# A minibinder against an anti-sigma factor antagonist

The surface this binder covers is a set of loops carrying acidic side chains and a phenylalanine, flanked by a helical patch and by the target's N-terminal stretch. The target is an anti-sigma factor antagonist from Amycolatopsis, and the binder has 87 residues. All structures and outcomes here come from a prediction model, and real binding may differ.

Target sequence: MNTPFPAVSVPAELTITTTDHEGARVLTPVGDLDAATAHVFAEALTDAVELGRPVVADLSRVEFLGCAGIRALFTAHDRAVSFTVVCDGARSLRRCLDVTGASAMVAVHPTLSRALAAAVAS

Starting binder: QIFFLTKNPEAKKFLEKLRKLAKEENVEIEANILDESKEAMALLPKHYEAIKAQAESLGEGKSARLRFYDENDELLMAAKIRRLPPQ

Backbone model:
């Protein structure tokens, strides 16, 4: 139940699903990537990057992306052979990636299939 | 403790006020300002008071997510507040 201004909610714990698709490692965090949880995501990204295969971070189920989460994306970008992000353009999270400059540095695609196609072609 | 880059002076002042509030209330505050128009910036004092109220009432170990919308249901700002352990 939301207040008229603002909408208030209680965040869930972060979980991360790791899957393999078409030779790429896909990480799907669910919940918040903030100062308290970003280290879990950063560690999962580090493990994925060390495989030497394309890495995709699917942010479709991320509800909040703070500064620490963005830094984890930049670190993965710097270290991976290929790093792409999934975020639909209609989501407010995409505006967060835009205003922070993340989308200028990291390839962002609206769907997993597009991110995978880009990752495999490179 | 929010460090998104912004050149808007009203946004900078607001973020500094949040930094001070976080220290005073022993909370962590993160905020994403997505609209820096003059109209959106004029709402910052109201947004600050809502964040302050949440920070003051937040129980130990709890977090809250706040989302602020304009009249067209476009997101203006999102904030997250987390109670830090006592010292």
């Amino acid at each position: 139940m939301n207040t008229p201004f603002p909408a208030v909610s209680v965040p869930a714990e972060l979980t991360i699903t790791t899957t393999d698709h078409e030779g790429a490692r896909v990480l799907t965090p669910v919940g918040d990537l903030d100062a308290a949880t970003a280290h879990v995501f950063a560690e999962a990204l580090t493990d994925a990057v060390e495989l030497g295969r394309p890495v995709v971070a699917d942010l479709s189920r991320v509800e909040f992306l703070g500064c620490a989460g963005i830094r984890a994306l930049f670190t993965a970008h710097d270290r991976a052979v290929s790093f792409t992000v999934v975020c639909d353009g209609a989501r407010s999270l995409r505006r967060c990636l835009d205003v922070t400059g993340a989308s200028a540095m990291v390839a962002v695609h609206p769907t997993l299939s597009r991110a995978l196609a880009a990752a495999v072609a490179s | 403790q929010i460090f998104f880059l912004t050149k808007n002076p009203e946004a900078k002042k607001f973020l500094e006020k949040l930094r001070k509030l976080a220290k005073e209330e022993n909370v962590e505050i993160e905020a994403n300002i997505l609209d820096e128009s003059k109209e959106a910036m004029a709402l910052l004092p109201k947004h600050y008071e809502a964040i302050k109220a949440q920070a003051e009432s937040l129980g130990e170990g709890k977090s809250a997510r706040l989302r602020f919308y304009d009249e067209n249901d476009e997101l203006l700002m999102a904030a997250k507040i987390r109670r830090l352990p006592p010292q």

Each mutant is compared with the parent, the best design up to that point. The replacements are always in the binder.

## p.Asp35His/p.Arg67His

Asp35, in a binder loop, has no steady partner. Arg67, on the second strand, pairs its backbone with target Ala7 and hydrogen-bonds to the backbone of target Glu63. The mutant scores above the starting design and becomes the parent. His35 packs against and hydrogen-bonds to target Arg95, while His67 keeps only the Ala7 pairing. The new Arg95 contact is a plausible cause, although neither replacement is tested alone.

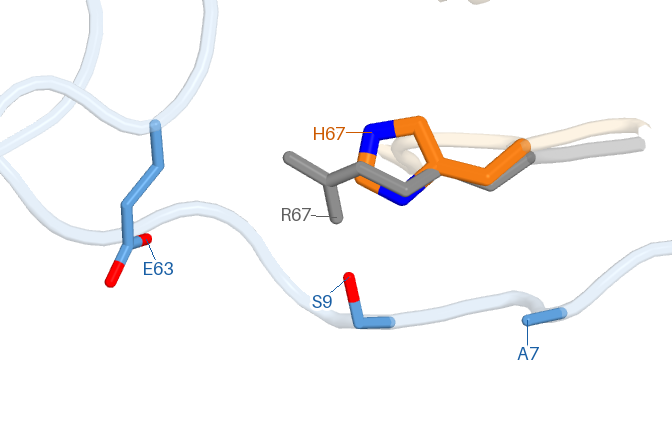
Close-up of p.Arg67His with target Ala7, Ser9 and Glu63, showing the old side chain in gray, the new one in orange and target residues in blue. The close-ups each come from a single predicted structure, whose polar contacts are dashed; only those that persist from model to model count as bonds in the text.

## p.Leu34Phe/p.Lys46Pro

Binder Leu34 rests on target Arg95 and Cys96 in the helical patch, and Lys46, in the binder's second helix, grazes target Thr3. The predicted loss is large, with no reliable placement of the binder. The ring may be too bulky for leucine's seat, or proline may disturb the helix.

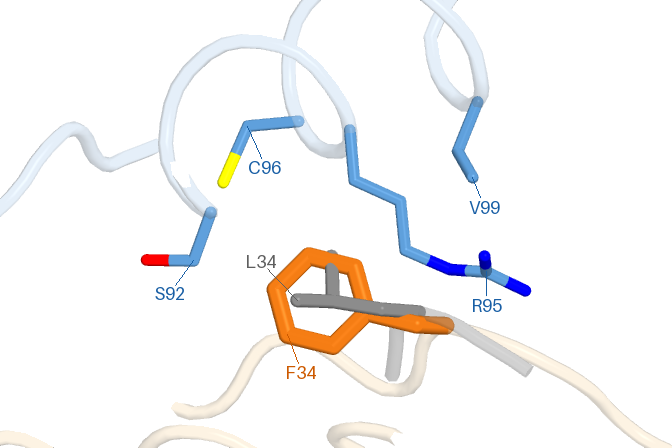
Close-up of p.Leu34Phe with target Ser92, Arg95, Cys96 and Val99.

## p.Leu34Met/p.Leu66Phe

Leu34 changes again, this time with second-strand Leu66, which lies against target Val8. This mutant scores below the parent. Met34 keeps leucine's partners, but Phe66 sits on target Pro6, and the backbone bonds to target Ala7 and Ser9 disappear. The larger ring may loosen the strand pairing, though methionine could share the blame.

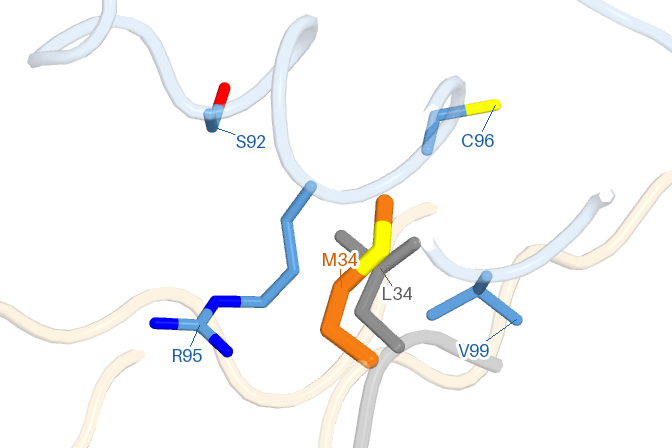
Close-up of p.Leu34Met with target Ser92, Arg95, Cys96 and Val99.

## p.Arg65Asn/p.Phe68Val

On the binder's second strand, Arg65 forms a salt bridge with target Asp32, hydrogen-bonds to Ser9 and packs against Pro11 and Glu63. Binder Phe68 covers target Pro6. The result is a predicted loss. Val68 still reaches Pro6, but Asn65 offers Asp32 only a neutral hydrogen bond and leaves Glu63. Removing a positive charge from this acidic surface probably costs something.

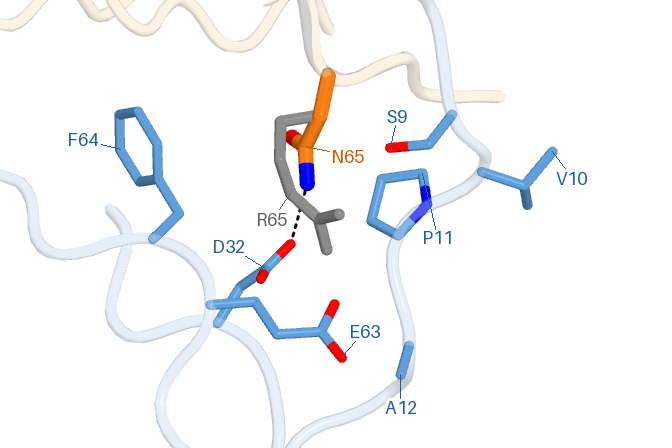
Close-up of p.Arg65Asn with target residues including Ser9, Pro11, Asp32 and Glu63.

## p.Leu5Lys/p.Leu44Tyr/p.Lys46Pro/p.Ser63Ala

Binder Leu5 and Leu44 have no lasting target contact, Lys46 skims target Thr3, and Ser63 skims target Val10 and Pro11. The mutant scores level with the parent, which stays. The new side chains make little or no contact, although binder Phe4 gains packing on target Cys96 and Thr100. Since Pro46 is tolerated here, Phe34 becomes the likelier cause of the earlier large loss.

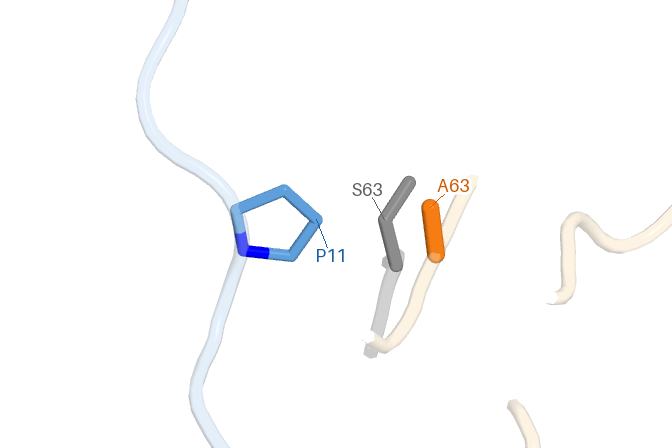
Close-up of p.Ser63Ala with target Pro11.

## p.Asn32Trp/p.Arg65Gln/p.Ala79Asn/p.Lys80Ile

Asn32, on the binder's first strand, hydrogen-bonds to the backbone of target Leu65, and Arg65 bridges to target Asp32. On the third strand, Ala79 brushes target Phe64, while Lys80 packs on Phe64 and Pro11 and pairs with the target's Asp32 and Asp34. The mutant falls far below the parent, and the model cannot settle on a complex. Stripping positive charge from the acidic loops and crowding a backbone contact with tryptophan could each explain this.

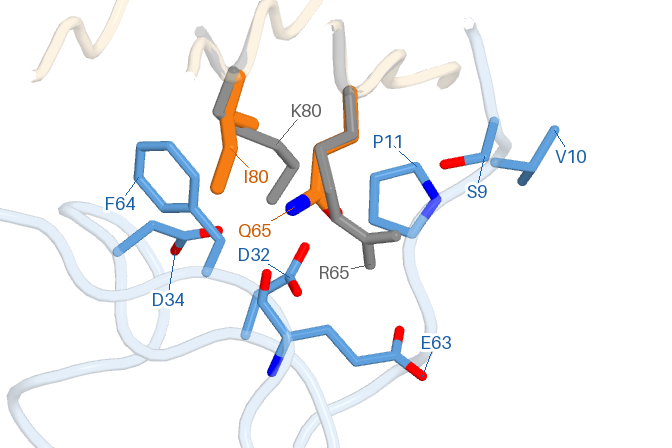
Close-up of p.Arg65Gln/p.Lys80Ile, laid onto the parent's pose, with target residues including Asp32, Asp34, Glu63 and Phe64.

## p.Ala78Val

Ala78, on the binder's third strand, packs against target Phe64. This single replacement brings a predicted loss. Valine touches the same ring, but binder Leu66 moves from target Val8 to Pro6, and binder Leu75 leaves target Ser92. The branched side chain seems to need more room than Phe64 allows, nudging the sheet.

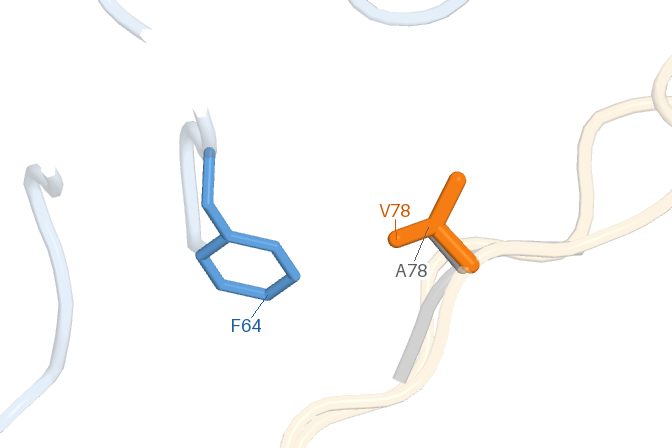
Close-up of p.Ala78Val with target Phe64.

## p.Glu30Phe/p.Ala64Ser

First-strand Glu30 hydrogen-bonds to the backbone of target Ala35 and packs on Ala35, Phe64 and the like-charged Asp34. Binder Ala64 lightly meets target Val8, Ser9 and Pro11. A large predicted loss follows, leaving no trustworthy pose. Phenylalanine would remove the charge repulsion, but it is bulky and its side chain cannot hydrogen-bond, which may matter more.

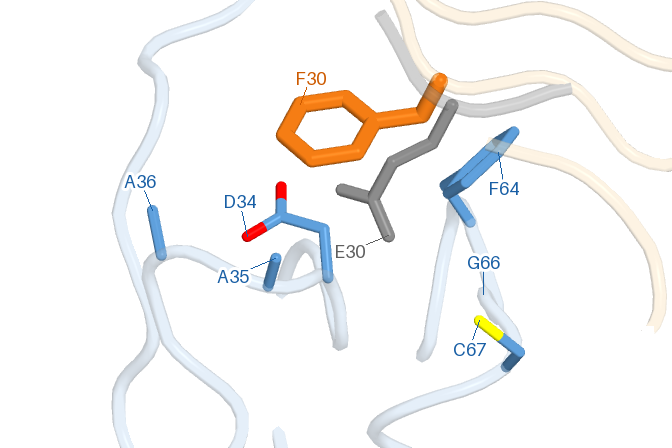
Close-up of p.Glu30Phe with target residues including Asp34, Ala35 and Phe64.

## p.Phe3Met/p.Arg82Asn

Phe3, near the binder's N-terminus, lies on target Cys67 and Arg71. Third-strand Arg82 makes a salt bridge with target Asp34 and packs on Ala36. The pair scores below the parent. Met3 retains the ring's partners, whereas Asn82 only hydrogen-bonds to Asp34 and gives up Ala36, so the missing charge and reach are the more evident suspects.

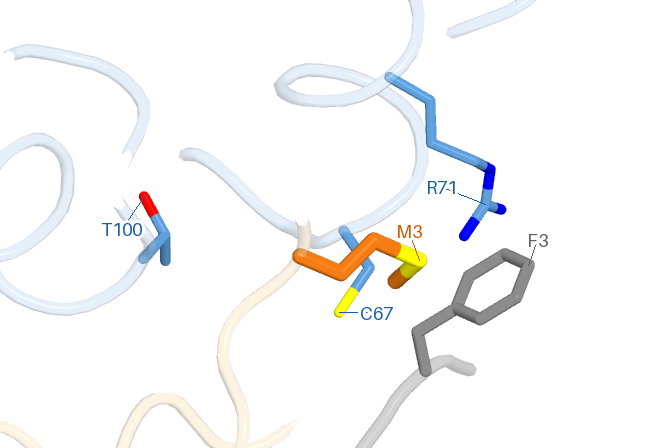
Close-up of p.Phe3Met, with the old binder laid onto the new pose, beside target Cys67, Arg71 and Thr100.

## p.Gln54Lys/p.Leu75Asn

Gln54, in the binder's second helix, just reaches target Val8, and loop residue Leu75 packs on target Ser92. Together the replacements give a predicted gain, and both are carried forward. Each new residue keeps its predecessor's partner, while binder Arg65 and Lys80 lose their packing on target Pro11. These contacts do not explain the gain.

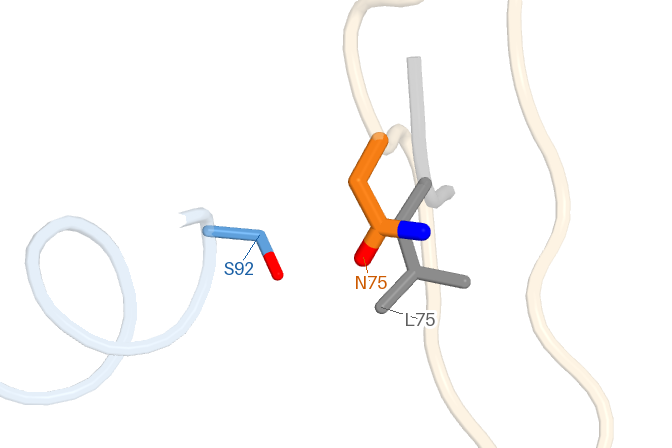
Close-up of p.Leu75Asn with target Ser92.

## p.Glu30Asp/p.Leu34Ala

Here two binder side chains are shortened: Glu30, against target Asp34 and Phe64, and Leu34, which packs on target Arg95 and Cys96 and bonds to Arg95 through its backbone. The mutant scores far below the parent. Asp30 packs on Phe64 and hydrogen-bonds to the target's Ala35 backbone, but Ala34 hardly reaches the helical patch. Leaving leucine's seat unfilled is the likelier cause.

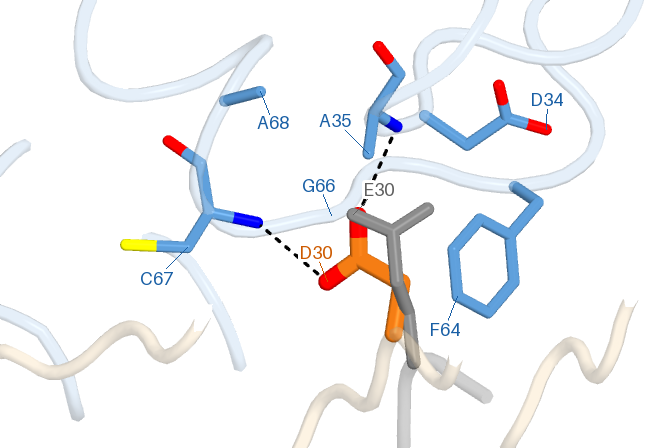
Close-up of p.Glu30Asp with target residues including Asp34, Ala35 and Phe64.

## p.Phe3Tyr/p.Lys12Leu/p.His47Phe/p.Ser63Ala

In this parent, binder Phe3 packs on target Thr100 and Ser63 on target Pro11, while Lys12 and His47, in the binder's helices, have no steady partners. The outcome is a predicted gain, making this the new parent. None of the new side chains holds a lasting target contact, so the effect may be indirect. Elsewhere, binder Asp73 forms a salt bridge with target Arg91, His67 bonds to the target's Glu63 backbone, and Lys80 packs on target Asp32.

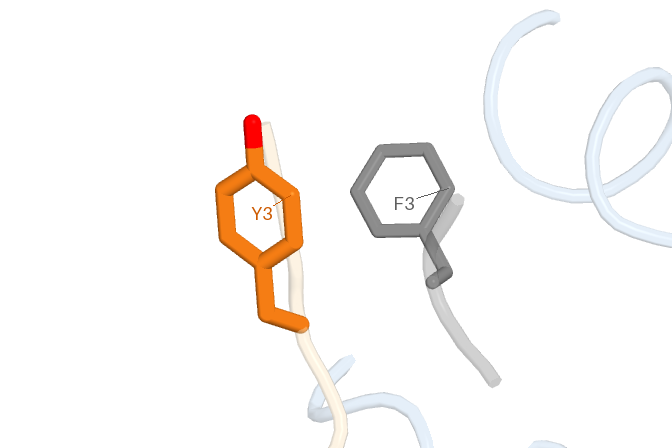
Close-up of p.Phe3Tyr, with the old binder laid onto the new pose and no target residue near enough to draw.

## p.Phe68Asn/p.Glu71Gly

Binder Phe68 lies across target Pro4, Phe5 and Pro6, and loop residue Glu71 brushes target Met1 and Asn2. This mutant comes in below the parent. Asn68 bonds to the Pro4 backbone and still touches Phe5, but the binder shifts, losing the Arg91 salt bridge and the Glu63 backbone bond. As with valine earlier, a smaller side chain may cover this nonpolar stretch less well than a ring.

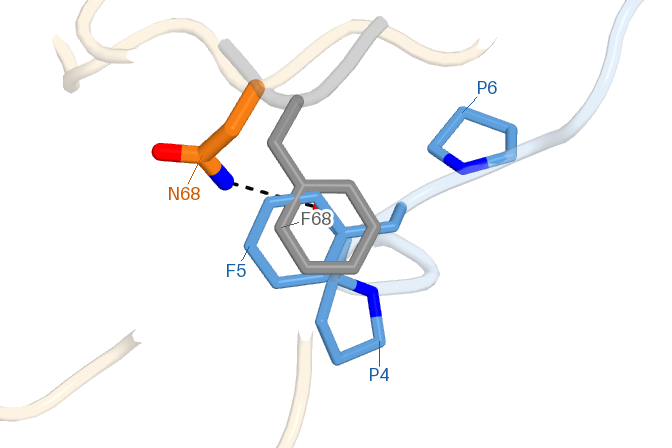
Close-up of p.Phe68Asn with target Pro4, Phe5 and Pro6.

## p.Leu76Arg

Leu76, on the binder's third strand, makes no consistent contact with the target. Replacing it yields a predicted loss. Arginine finds no partner either, binder Asn32 moves from target Phe64 to Cys96, and the Arg91 salt bridge goes. Perhaps leucine supports the binder's own fold, but the contacts cannot establish that.

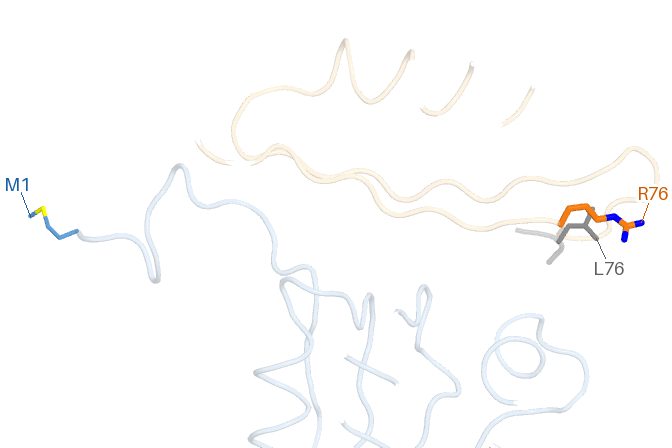
Close-up of p.Leu76Arg with target Met1.

## p.Asn32Ile/p.Glu39Val/p.Glu71Val/p.Arg82Val

Binder Asn32 packs on target Phe64 and bonds to the Leu65 backbone, and Arg82 engages target Asp34 and Ala36. Binder Glu39 has no steady partner, and Glu71 skims the target's N-terminus. The predicted loss is large, with no dependable binding mode. Nonpolar side chains can supply neither the hydrogen bond nor the salt bridge, a likely reason that fits the earlier mutants at positions 32 and 82.

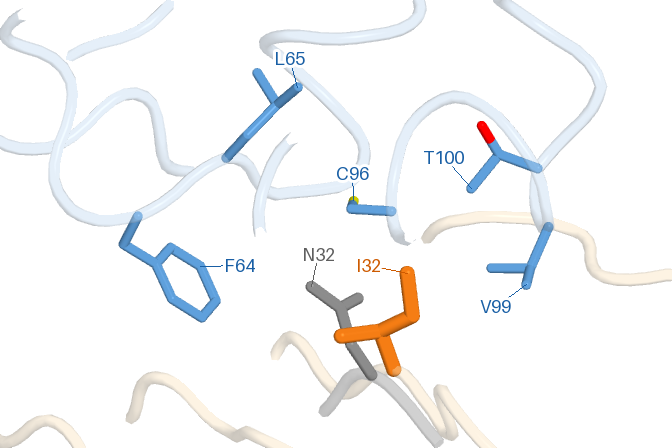
Close-up of p.Asn32Ile with target residues including Phe64, Leu65 and Cys96.

## p.Leu34Phe/p.Leu66Ile

Binder Leu34 sits on target Arg95 and Cys96, and Leu66 now only grazes target Pro6 and Ala7. The mutant lands far below the parent. Phe34 spreads onto target Ser92 but loses the backbone bond to Arg95, and Ile66 has no steady contact. The Arg91 salt bridge and the Glu63 backbone bond also go. Both Phe34 mutants suggest that a ring fits this seat poorly.

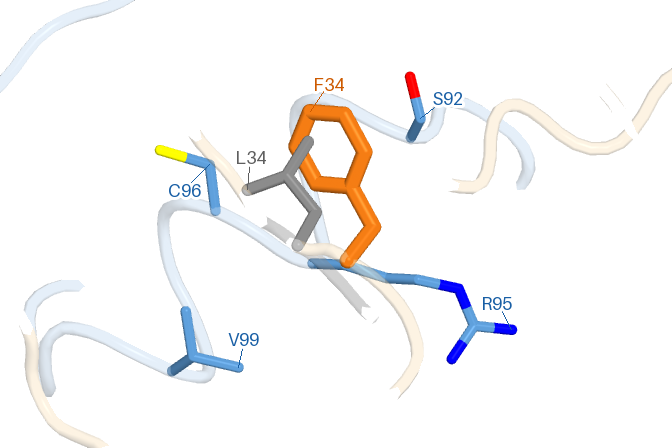
Close-up of p.Leu34Phe with target Ser92, Arg95, Cys96 and Val99.

## p.Ile2Asn

Ile2, in the binder's N-terminal loop, packs on target Phe74. The mutant scores above the parent and takes its place. Asn2 lies against target Cys67, binder Tyr3 settles on target Ile70 and Arg71, and binder Phe4 reaches target Gly66, though the Arg91 salt bridge is lost. Giving up the isoleucine contact apparently lets the neighboring rings seat better.

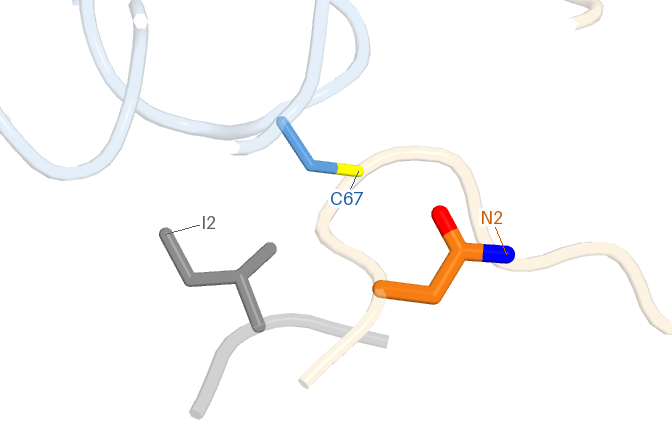
Close-up of p.Ile2Asn, with the old binder laid onto the new pose, beside target Cys67.

## p.Glu28Thr/p.Pro45Gly

First-strand Glu28 brushes target Ala35, and Pro45, in the binder's second helix, has no steady partner. The model predicts a gain, and both replacements are kept. Neither new residue holds a target contact, but binder Arg65 gives up target Ser9 and forms a salt bridge with Glu63, and Lys80 again packs on target Asp32. Less negative charge near the acidic loops may help, though that effect is not isolated.

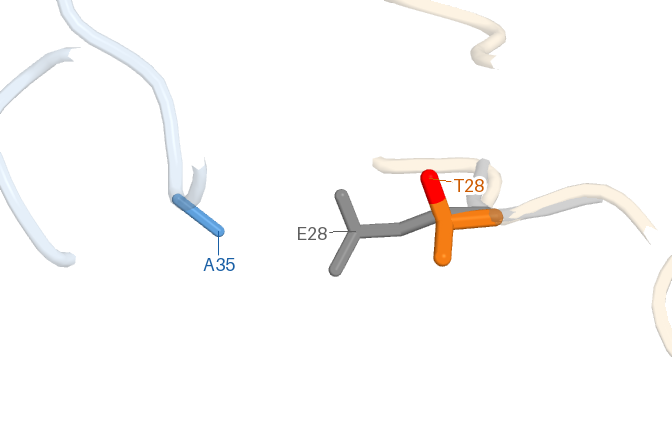
Close-up of p.Glu28Thr with target Ala35.

## The final design

That last mutant is the best overall, scoring far above the start with a confidently predicted interface. It carries p.Ile2Asn/p.Phe3Tyr/p.Lys12Leu/p.Glu28Thr/p.Asp35His/p.Pro45Gly/p.His47Phe/p.Gln54Lys/p.Ser63Ala/p.Arg67His/p.Leu75Asn.

Final binder: QNYFLTKNPEALKFLEKLRKLAKEENVTIEANILHESKEAMALLGKFYEAIKAKAESLGEGKAARLHFYDENDENLMAAKIRRLPPQ

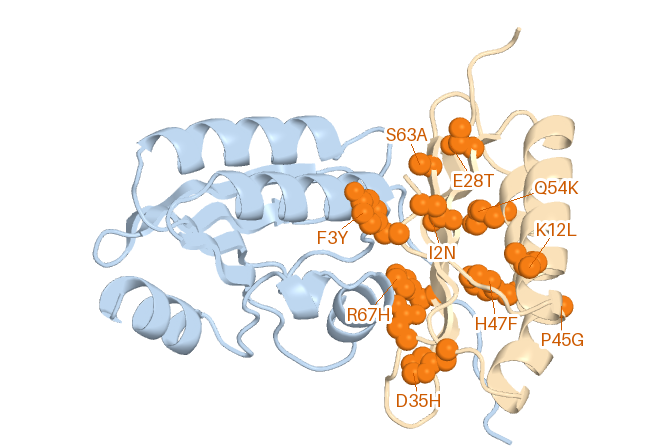
The whole final complex, with the target in pale blue, the binder in pale orange and side chains that differ from the start as orange spheres.

## What this target wants

The predictions favor long, positive side chains at binder positions 65, 80 and 82, facing target Asp32, Asp34 and Glu63. Around target Phe64, they favor a small alanine at 78, with Glu30 and Asn32 hydrogen-bonding to the target backbone. Glu30 persists despite the like charge nearby.

On the helical patch, the favored arrangement puts binder Leu34 against target Arg95 and Cys96, with His35 alongside and binder Asp73 paired with target Arg91. Binder Tyr3 and Phe4 together cover target Cys67, Ile70 and Thr100, apparently helped by asparagine at position 2.

The predictions argue against neutralizing the basic trio, putting nonpolar side chains at 30 or 32, resizing Leu34, enlarging Ala78, shrinking Phe68 or putting arginine at 76. Only the replacements at 2, 76 and 78 are tested alone, so the other preferences are inferred from combined mutants and modelled contacts.